Shaping a minibinder against an Mrr-like N-terminal domain

The target is a protein from Lactobacillaceae that contains an Mrr-like restriction system N-terminal domain. Its site is largely helical, with Ile68, Met72, Ile74 and Trp117 lying among polar and charged residues such as Arg9, Glu13, Arg37 and Gln67. A loop carrying Ser57, Val62 and Tyr63 borders it.

Target sequence: MFDYTTATRDQKEEFLQDKILICLQATKQPMTNAQIREYLLKHVDELPANVTKLTTSKKGSVYSDFQIRVNMSITSLYKGGLVDHPKRGVTELTQLGKSINLNTGRKHMHKLIVEGWQK

The binder was a 65-residue, three-helix miniprotein.

Starting sequence: GPTPAEVAEVKRRLLEVVEQVPTSRAELREQAREYKELYEAVKGYPDQDLADELRDLIAFVEGYI

Co-folded model of the target and the binder:
């Protein structure tokens, strides 16, 4: 099972890219950033119970690391052509994002993301 | 140096910036600029935790540009 707590920043984001895609495929509707985070907290068992309380800084942090990891994972999906934003703060699948089956197409999706960041 | 009220305002603004989902290098550069502005506003405060956090965020965002 993926160990989210000990994972690197890049590993967390790669893991979340998969889970956010599944979330959007399951709900079949546009979602806000907060709705995506809420879905992940409810459905993704690999997330520790205290994930929203983990901070980048040990003291005095204003935001959770989880918030940033999710938002940058959404950015990566956008860069890969898998989601778009019908309006600010809302994310939905593109036709390409709807077509991905993570059981068989995971490597293809992550190649699209890497290529999206390069252009 | 900055007052406690100014530090509280920086914390409020940091939450707004962190919630952004940038979609381009231009938006990433703007997010980095906002973090740098917040850093400058607090870097003289005796408790360095917030300044350290902002420095880490700047480095993180710049890694995507």
């Amino acid at each position: 099972m993926f160990d989210y707590t000990t994972a690197t920043r890049d590993q967390k984001e790669e893991f979340l890219q998969d889970k956010i895609l599944i979330c959007l495929q399951a709900t079949k509707q546009p979602m806000t950033n907060a709705q995506i985070r809420e879905y992940l907290l409810k459905h993704v068992d690999e997330l520790p119970a205290n994930v929203t309380k983990l901070t980048t800084s040990k003291k005095g942090s204003v935001y959770s690391d989880f918030q940033i990891r999710v938002n940058m994972s959404i950015t990566s999906l956008y860069k890969g052509g898998l989601v778009d934003h019908p309006k600010r703060g809302v994310t939905e699948l593109t036709q390409l994002g709807k077509s991905i089956n993570l059981n068989t197409g995971r490597k293809h999706m992550h190649k699209l993301i890497v290529e999206g960041w390069q252009k | 140096g900055p007052t406690p009220a100014e530090v509280a305002e920086v914390k409020r603004r940091l939450l707004e910036v962190v919630e952004q989902v940038p979609t381009s290098r231009a938006e990433l550069r703007e997010q980095a600029r906002e973090y740098k502005e917040l850093y400058e506003a607090v870097k003289g405060y005796p408790d360095q935790d917030l300044a350290d956090e902002l420095r880490d965020l700047i480095a993180f965002v710049e890694g995507y540009i």

All structures and binding outcomes here are computational predictions, not measurements. Each design was built on, and compared with, the best so far, called the parent sequence. Changes always refer to the binder.

1. Arg25Leu, in helix 2, sharply reduced predicted binding. The arginine had hydrogen-bonded to the backbone of target Trp117 and Lys119, despite lying near the like-charged Lys79. With leucine, the binder could not be placed reliably. This exposed spot may need a long, polar side chain.

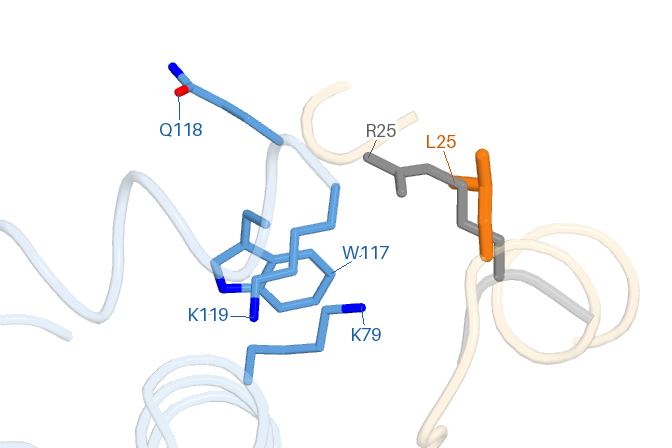
Arg25Leu near target Lys79, Trp117 and Lys119, with the old side chain gray, the new one orange and target residues blue. Here and below, any dashes link polar atoms that lie close in one sampled model; the text follows the consensus of the predictions, so the two can differ.

2. Val21Glu was predicted to bind much more weakly. The valine, in the loop after helix 1, had nestled against target Asn71, Ile74 and Thr75. No convincing complex emerged with glutamate, perhaps because a longer, charged side chain is costly to bury there.

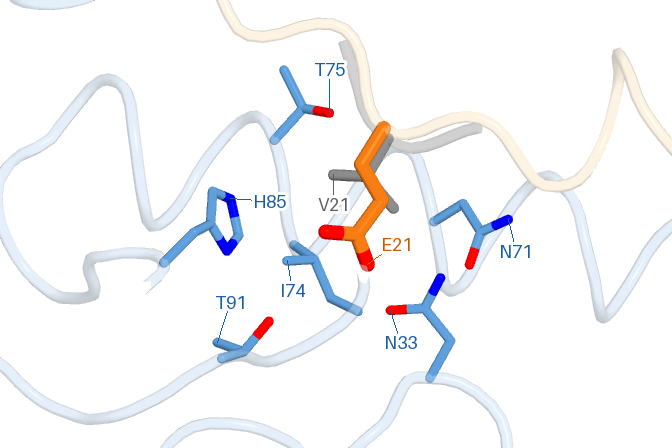
Val21Glu laid onto the parent's pose, near target Asn71, Ile74 and Thr75.

3. With Glu19Thr, in helix 1, predicted binding fell steeply. The glutamate had formed a salt bridge with target Arg37 and a hydrogen bond with Gln67, alongside backbone hydrogen bonds involving Asn33 and Asn71. Threonine is shorter and uncharged, so it cannot replace the salt bridge, and the binder's position became uncertain.

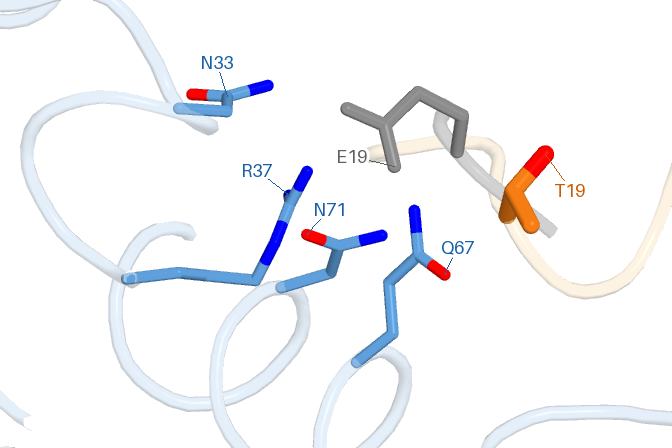
Glu19Thr with target Asn33, Arg37, Gln67 and Asn71.

4. Val21Gln greatly reduced predicted binding. Valine's contacts with target Asn71, Ile74 and Thr75 again gave way to an unreliable model. Glutamine is a neutral counterpart of glutamate, so length or polarity, rather than charge alone, was the likely problem.

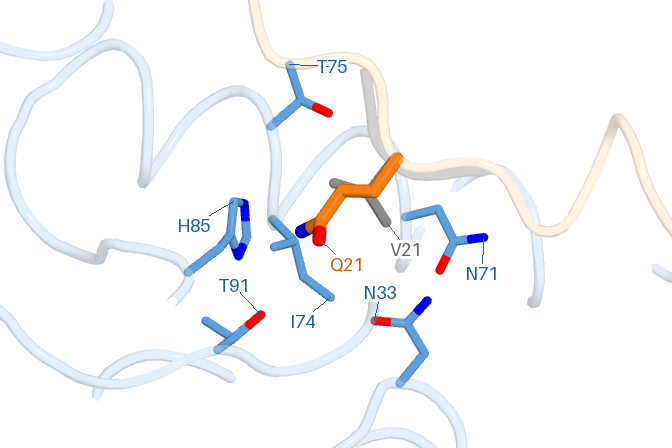
Val21Gln laid onto the parent's pose, near target Asn71, Ile74 and Thr75.

5. Arg25Lys improved predicted binding. Lysine gave up arginine's hydrogen bonds to the target backbone and only grazed Trp117, but the close approach to the like-charged Lys79 also disappeared. Elsewhere, binder Tyr64 gained contact with target Arg9. Easing repulsion while staying long and polar may have helped, though the contacts do not settle it. This design became the parent sequence.

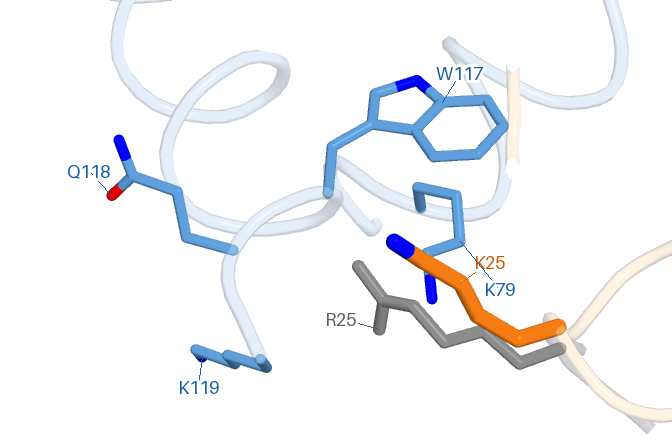
Arg25Lys with target Lys79, Trp117 and Lys119.

6. Leu57Tyr, in helix 3, was predicted to bind far more weakly. The leucine had rested against target Tyr63, and with tyrosine there was no dependable binding arrangement. A rigid ring with a polar tip may fit poorly in that space.

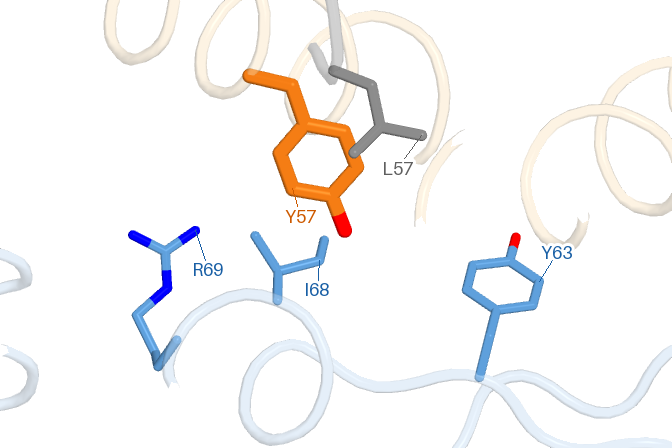
Leu57Tyr with target Tyr63, Ile68 and Arg69.

7. Tyr64Lys, at the end of helix 3, caused a large drop in predicted binding. The tyrosine had hydrogen-bonded to target Glu13 and lain against Arg9, Met72 and Trp117. Lysine formed a salt bridge with Glu13 and still touched Trp117, but lost the others. Binder Phe60 gained contact with Glu13, while Leu14, Glu53 and Leu57 lost contacts along the target loop. A charge pair apparently could not replace the ring's broad surface.

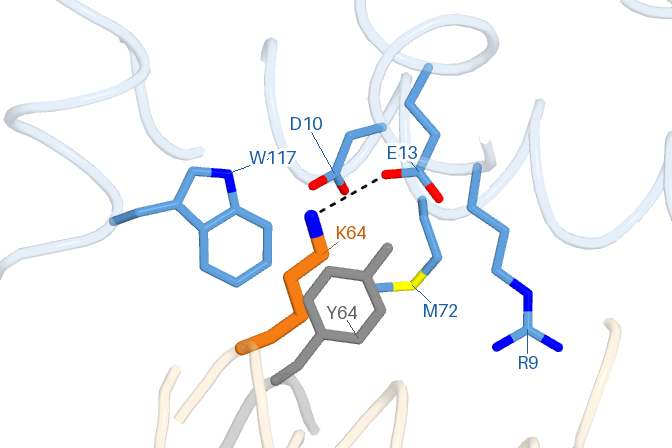
Tyr64Lys with target Arg9, Glu13, Met72 and Trp117.

8. Glu19Ser left predicted binding much reduced, and the complex could not be modelled with confidence. Like threonine, serine offers a hydroxyl but probably lacks the reach and charge to take over glutamate's bonds to target Arg37 and Gln67.

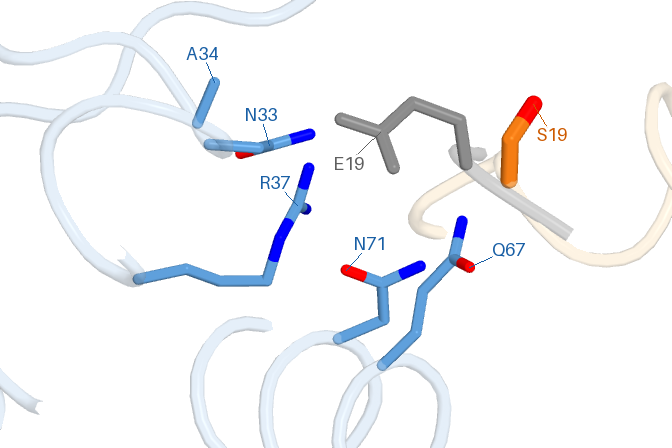
Glu19Ser with target Asn33, Arg37, Gln67 and Asn71.

9. Phe60Tyr, in helix 3, was predicted to bind much more tightly. The ring kept its contacts with target Arg9, Ile68, Arg69 and Met72, and the tyrosine added hydrogen bonds to Glu13 and Arg69. Nearby packing shifted, with target Met72 now touching binder Leu28 instead of Pro22. The gain probably came from adding a hydroxyl within reach of polar partners without giving up the ring. The change was carried forward.

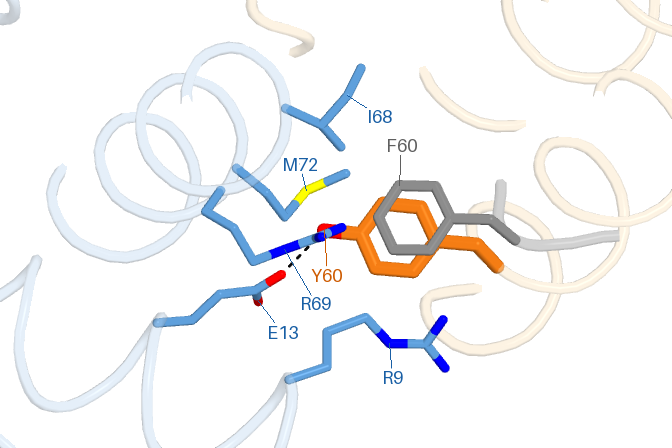
Phe60Tyr with target Arg9, Glu13, Ile68, Arg69 and Met72.

10. Pro22His/Asp49Tyr/Leu57Trp reduced predicted binding severely. In the parent, the backbone of loop residue Pro22 had hydrogen-bonded to target Thr75, while Asp49 and Leu57 in helix 3 had touched Lys58 and Tyr63, respectively. With all three enlarged, no trustworthy complex was found. The blame cannot be divided, although a ring at position 57 had already fared badly alone.

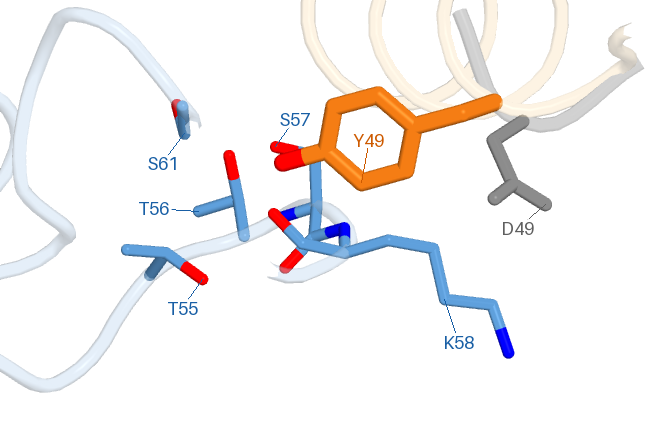
Asp49Tyr laid onto the parent's pose, near target Ser57, Lys58 and Ser61.

11. Glu19Ala was predicted to bind far more weakly. Alanine only brushed target Asn33, Gln67 and Asn71, and the hydrogen bonds and Arg37 salt bridge were gone. Binder Val21 also lost contact with target Thr75, suggesting that the glutamate helped seat the neighboring loop.

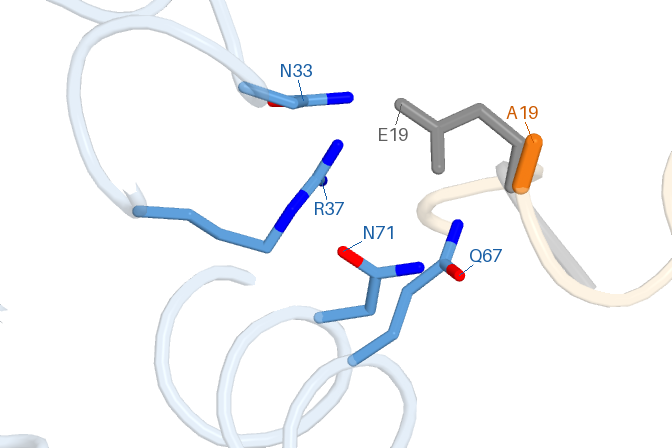
Glu19Ala with target Asn33, Arg37, Gln67 and Asn71.

12. For Leu15Ala/Lys25Arg/Glu53Asp, predicted binding was improved. In helix 1, alanine kept only a trace of leucine's contact with target Val62. The restored Arg25 hydrogen-bonded to the Trp117 backbone and again sat near Lys79. In helix 3, the shorter Asp53 lost glutamate's hydrogen bond to target Tyr63 but still touched that ring, and bonded to both the side chain and backbone of Ser57. Binder Asp56 gained a salt bridge with target Arg9, and Leu57 reached Ile68. Smaller side chains may have let the binder settle closer, but no single change can be credited. All three entered the parent sequence.

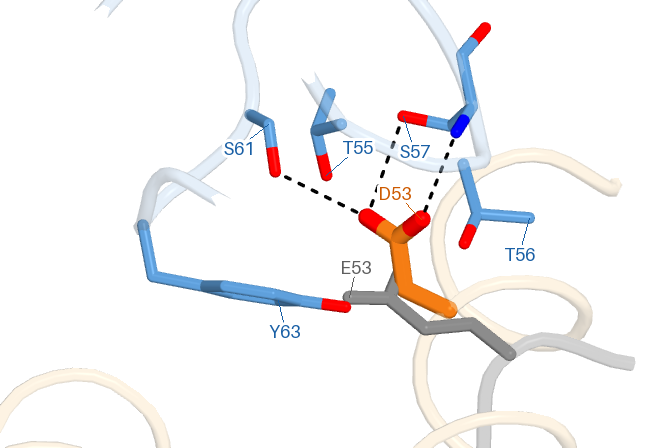
Glu53Asp with target Ser57, Ser61 and Tyr63.

13. Ala15Val/Glu19Asp/Tyr60Phe lowered predicted binding by a wide margin. Valine restored contact with target Val62, and aspartate kept glutamate's bonds to Asn33, Arg37 and Gln67. Phenylalanine, however, lost the hydrogen bond to Glu13 and the packing against Ile68 and Met72, only skimming Arg9 and Arg69. Binder Asp56 also lost its salt bridge. Removing the hydroxyl is a plausible cause given design 9, but the other changes may have contributed.

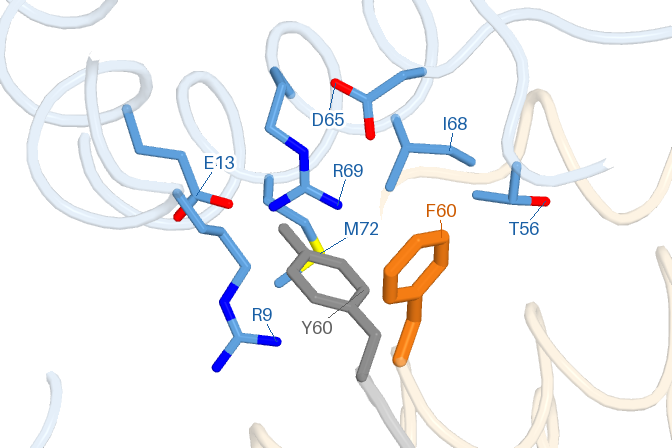
Tyr60Phe with target Arg9, Glu13, Ile68, Arg69 and Met72.

14. Glu19Ala/Val21Phe/Tyr64Phe was predicted to bind much more weakly, with no well-defined placement. The changes removed the charge that paired with target Arg37, put a large ring where valine had met Ile74, and deleted a hydroxyl that bonded to Glu13. Glu19Ala had been damaging alone, so this says little about either phenylalanine.

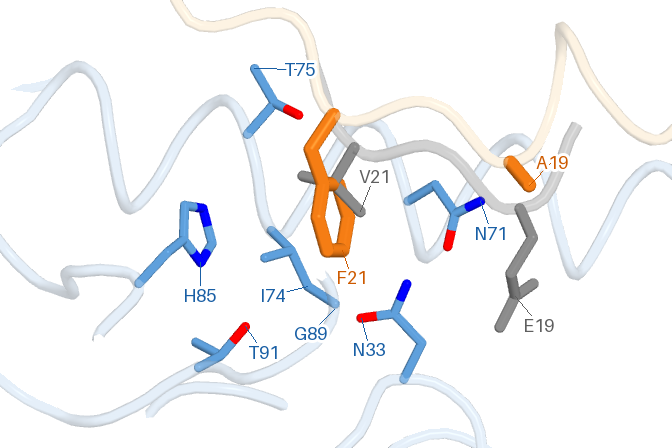
Val21Phe and Glu19Ala near target Asn33, Asn71, Ile74 and Thr75.

15. Thr23Asp, in the loop after helix 1, strongly reduced predicted binding. Aspartate kept threonine's contact with target Tyr78 and added a hydrogen bond to His85, while the distant salt bridge between binder Asp56 and target Arg9 was lost. The local contacts do not explain so large a drop.

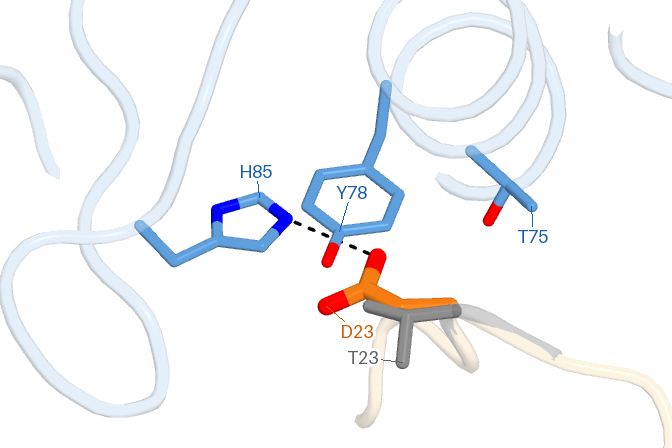
Thr23Asp with target Thr75, Tyr78 and His85.

16. With Glu19Asp/Asp49Gln/Tyr60Arg, predicted binding was greatly reduced and the binder's location was unclear. The changes shortened the acid facing target Arg37, neutralized the one touching Lys59, and replaced the ring lying against Ile68 and Met72. Arginine at position 60 might be repelled by target Arg9 and Arg69, but its effect was not isolated.

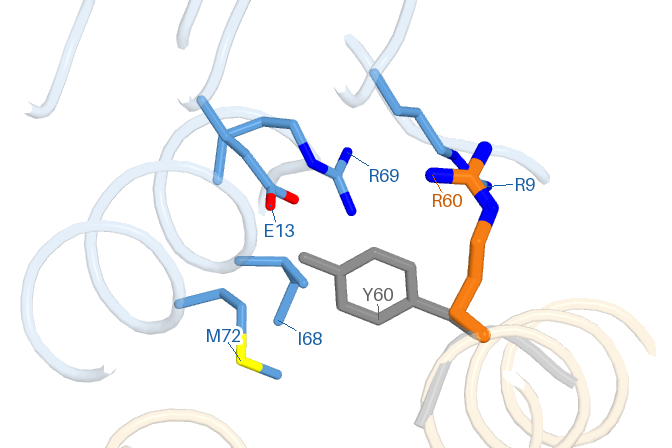
Tyr60Arg laid onto the parent's pose, near target Arg9, Glu13, Ile68 and Arg69.

Design 12 was the best overall, with a confidently modelled interface and far better predicted binding than the start. Because position 25 returned to arginine, its net changes were Leu15Ala/Glu53Asp/Phe60Tyr.

Final sequence: GPTPAEVAEVKRRLAEVVEQVPTSRAELREQAREYKELYEAVKGYPDQDLADDLRDLIAYVEGYI

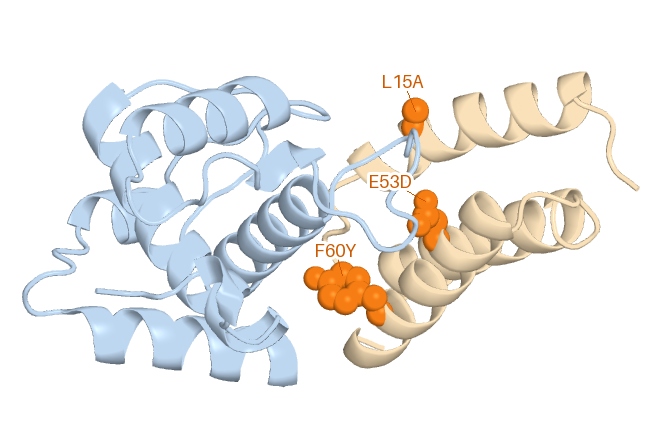
The final complex, with the target pale blue, the binder pale orange and side chains that differ from the start as orange spheres.

The predictions favored tyrosines at binder positions 60 and 64, with rings against target Met72 and its neighbors and hydroxyls toward Glu13. They also favored glutamate at 19 for target Arg37 and Gln67, a compact valine at 21 against Ile74, and leucine at 57 against Tyr63. Position 25 accepted lysine or arginine. Alanine at 15 and aspartate at 53 were supported only as part of a combination.

The changes to avoid, by these predictions, were short neutral residues at 19, long polar ones at 21, aspartate at 23, leucine at 25, tyrosine at 57 and lysine at 64. A new hydrogen bond or salt bridge was not enough by itself, and the clearest predicted gain came from adding polar contacts while keeping the existing ring in place.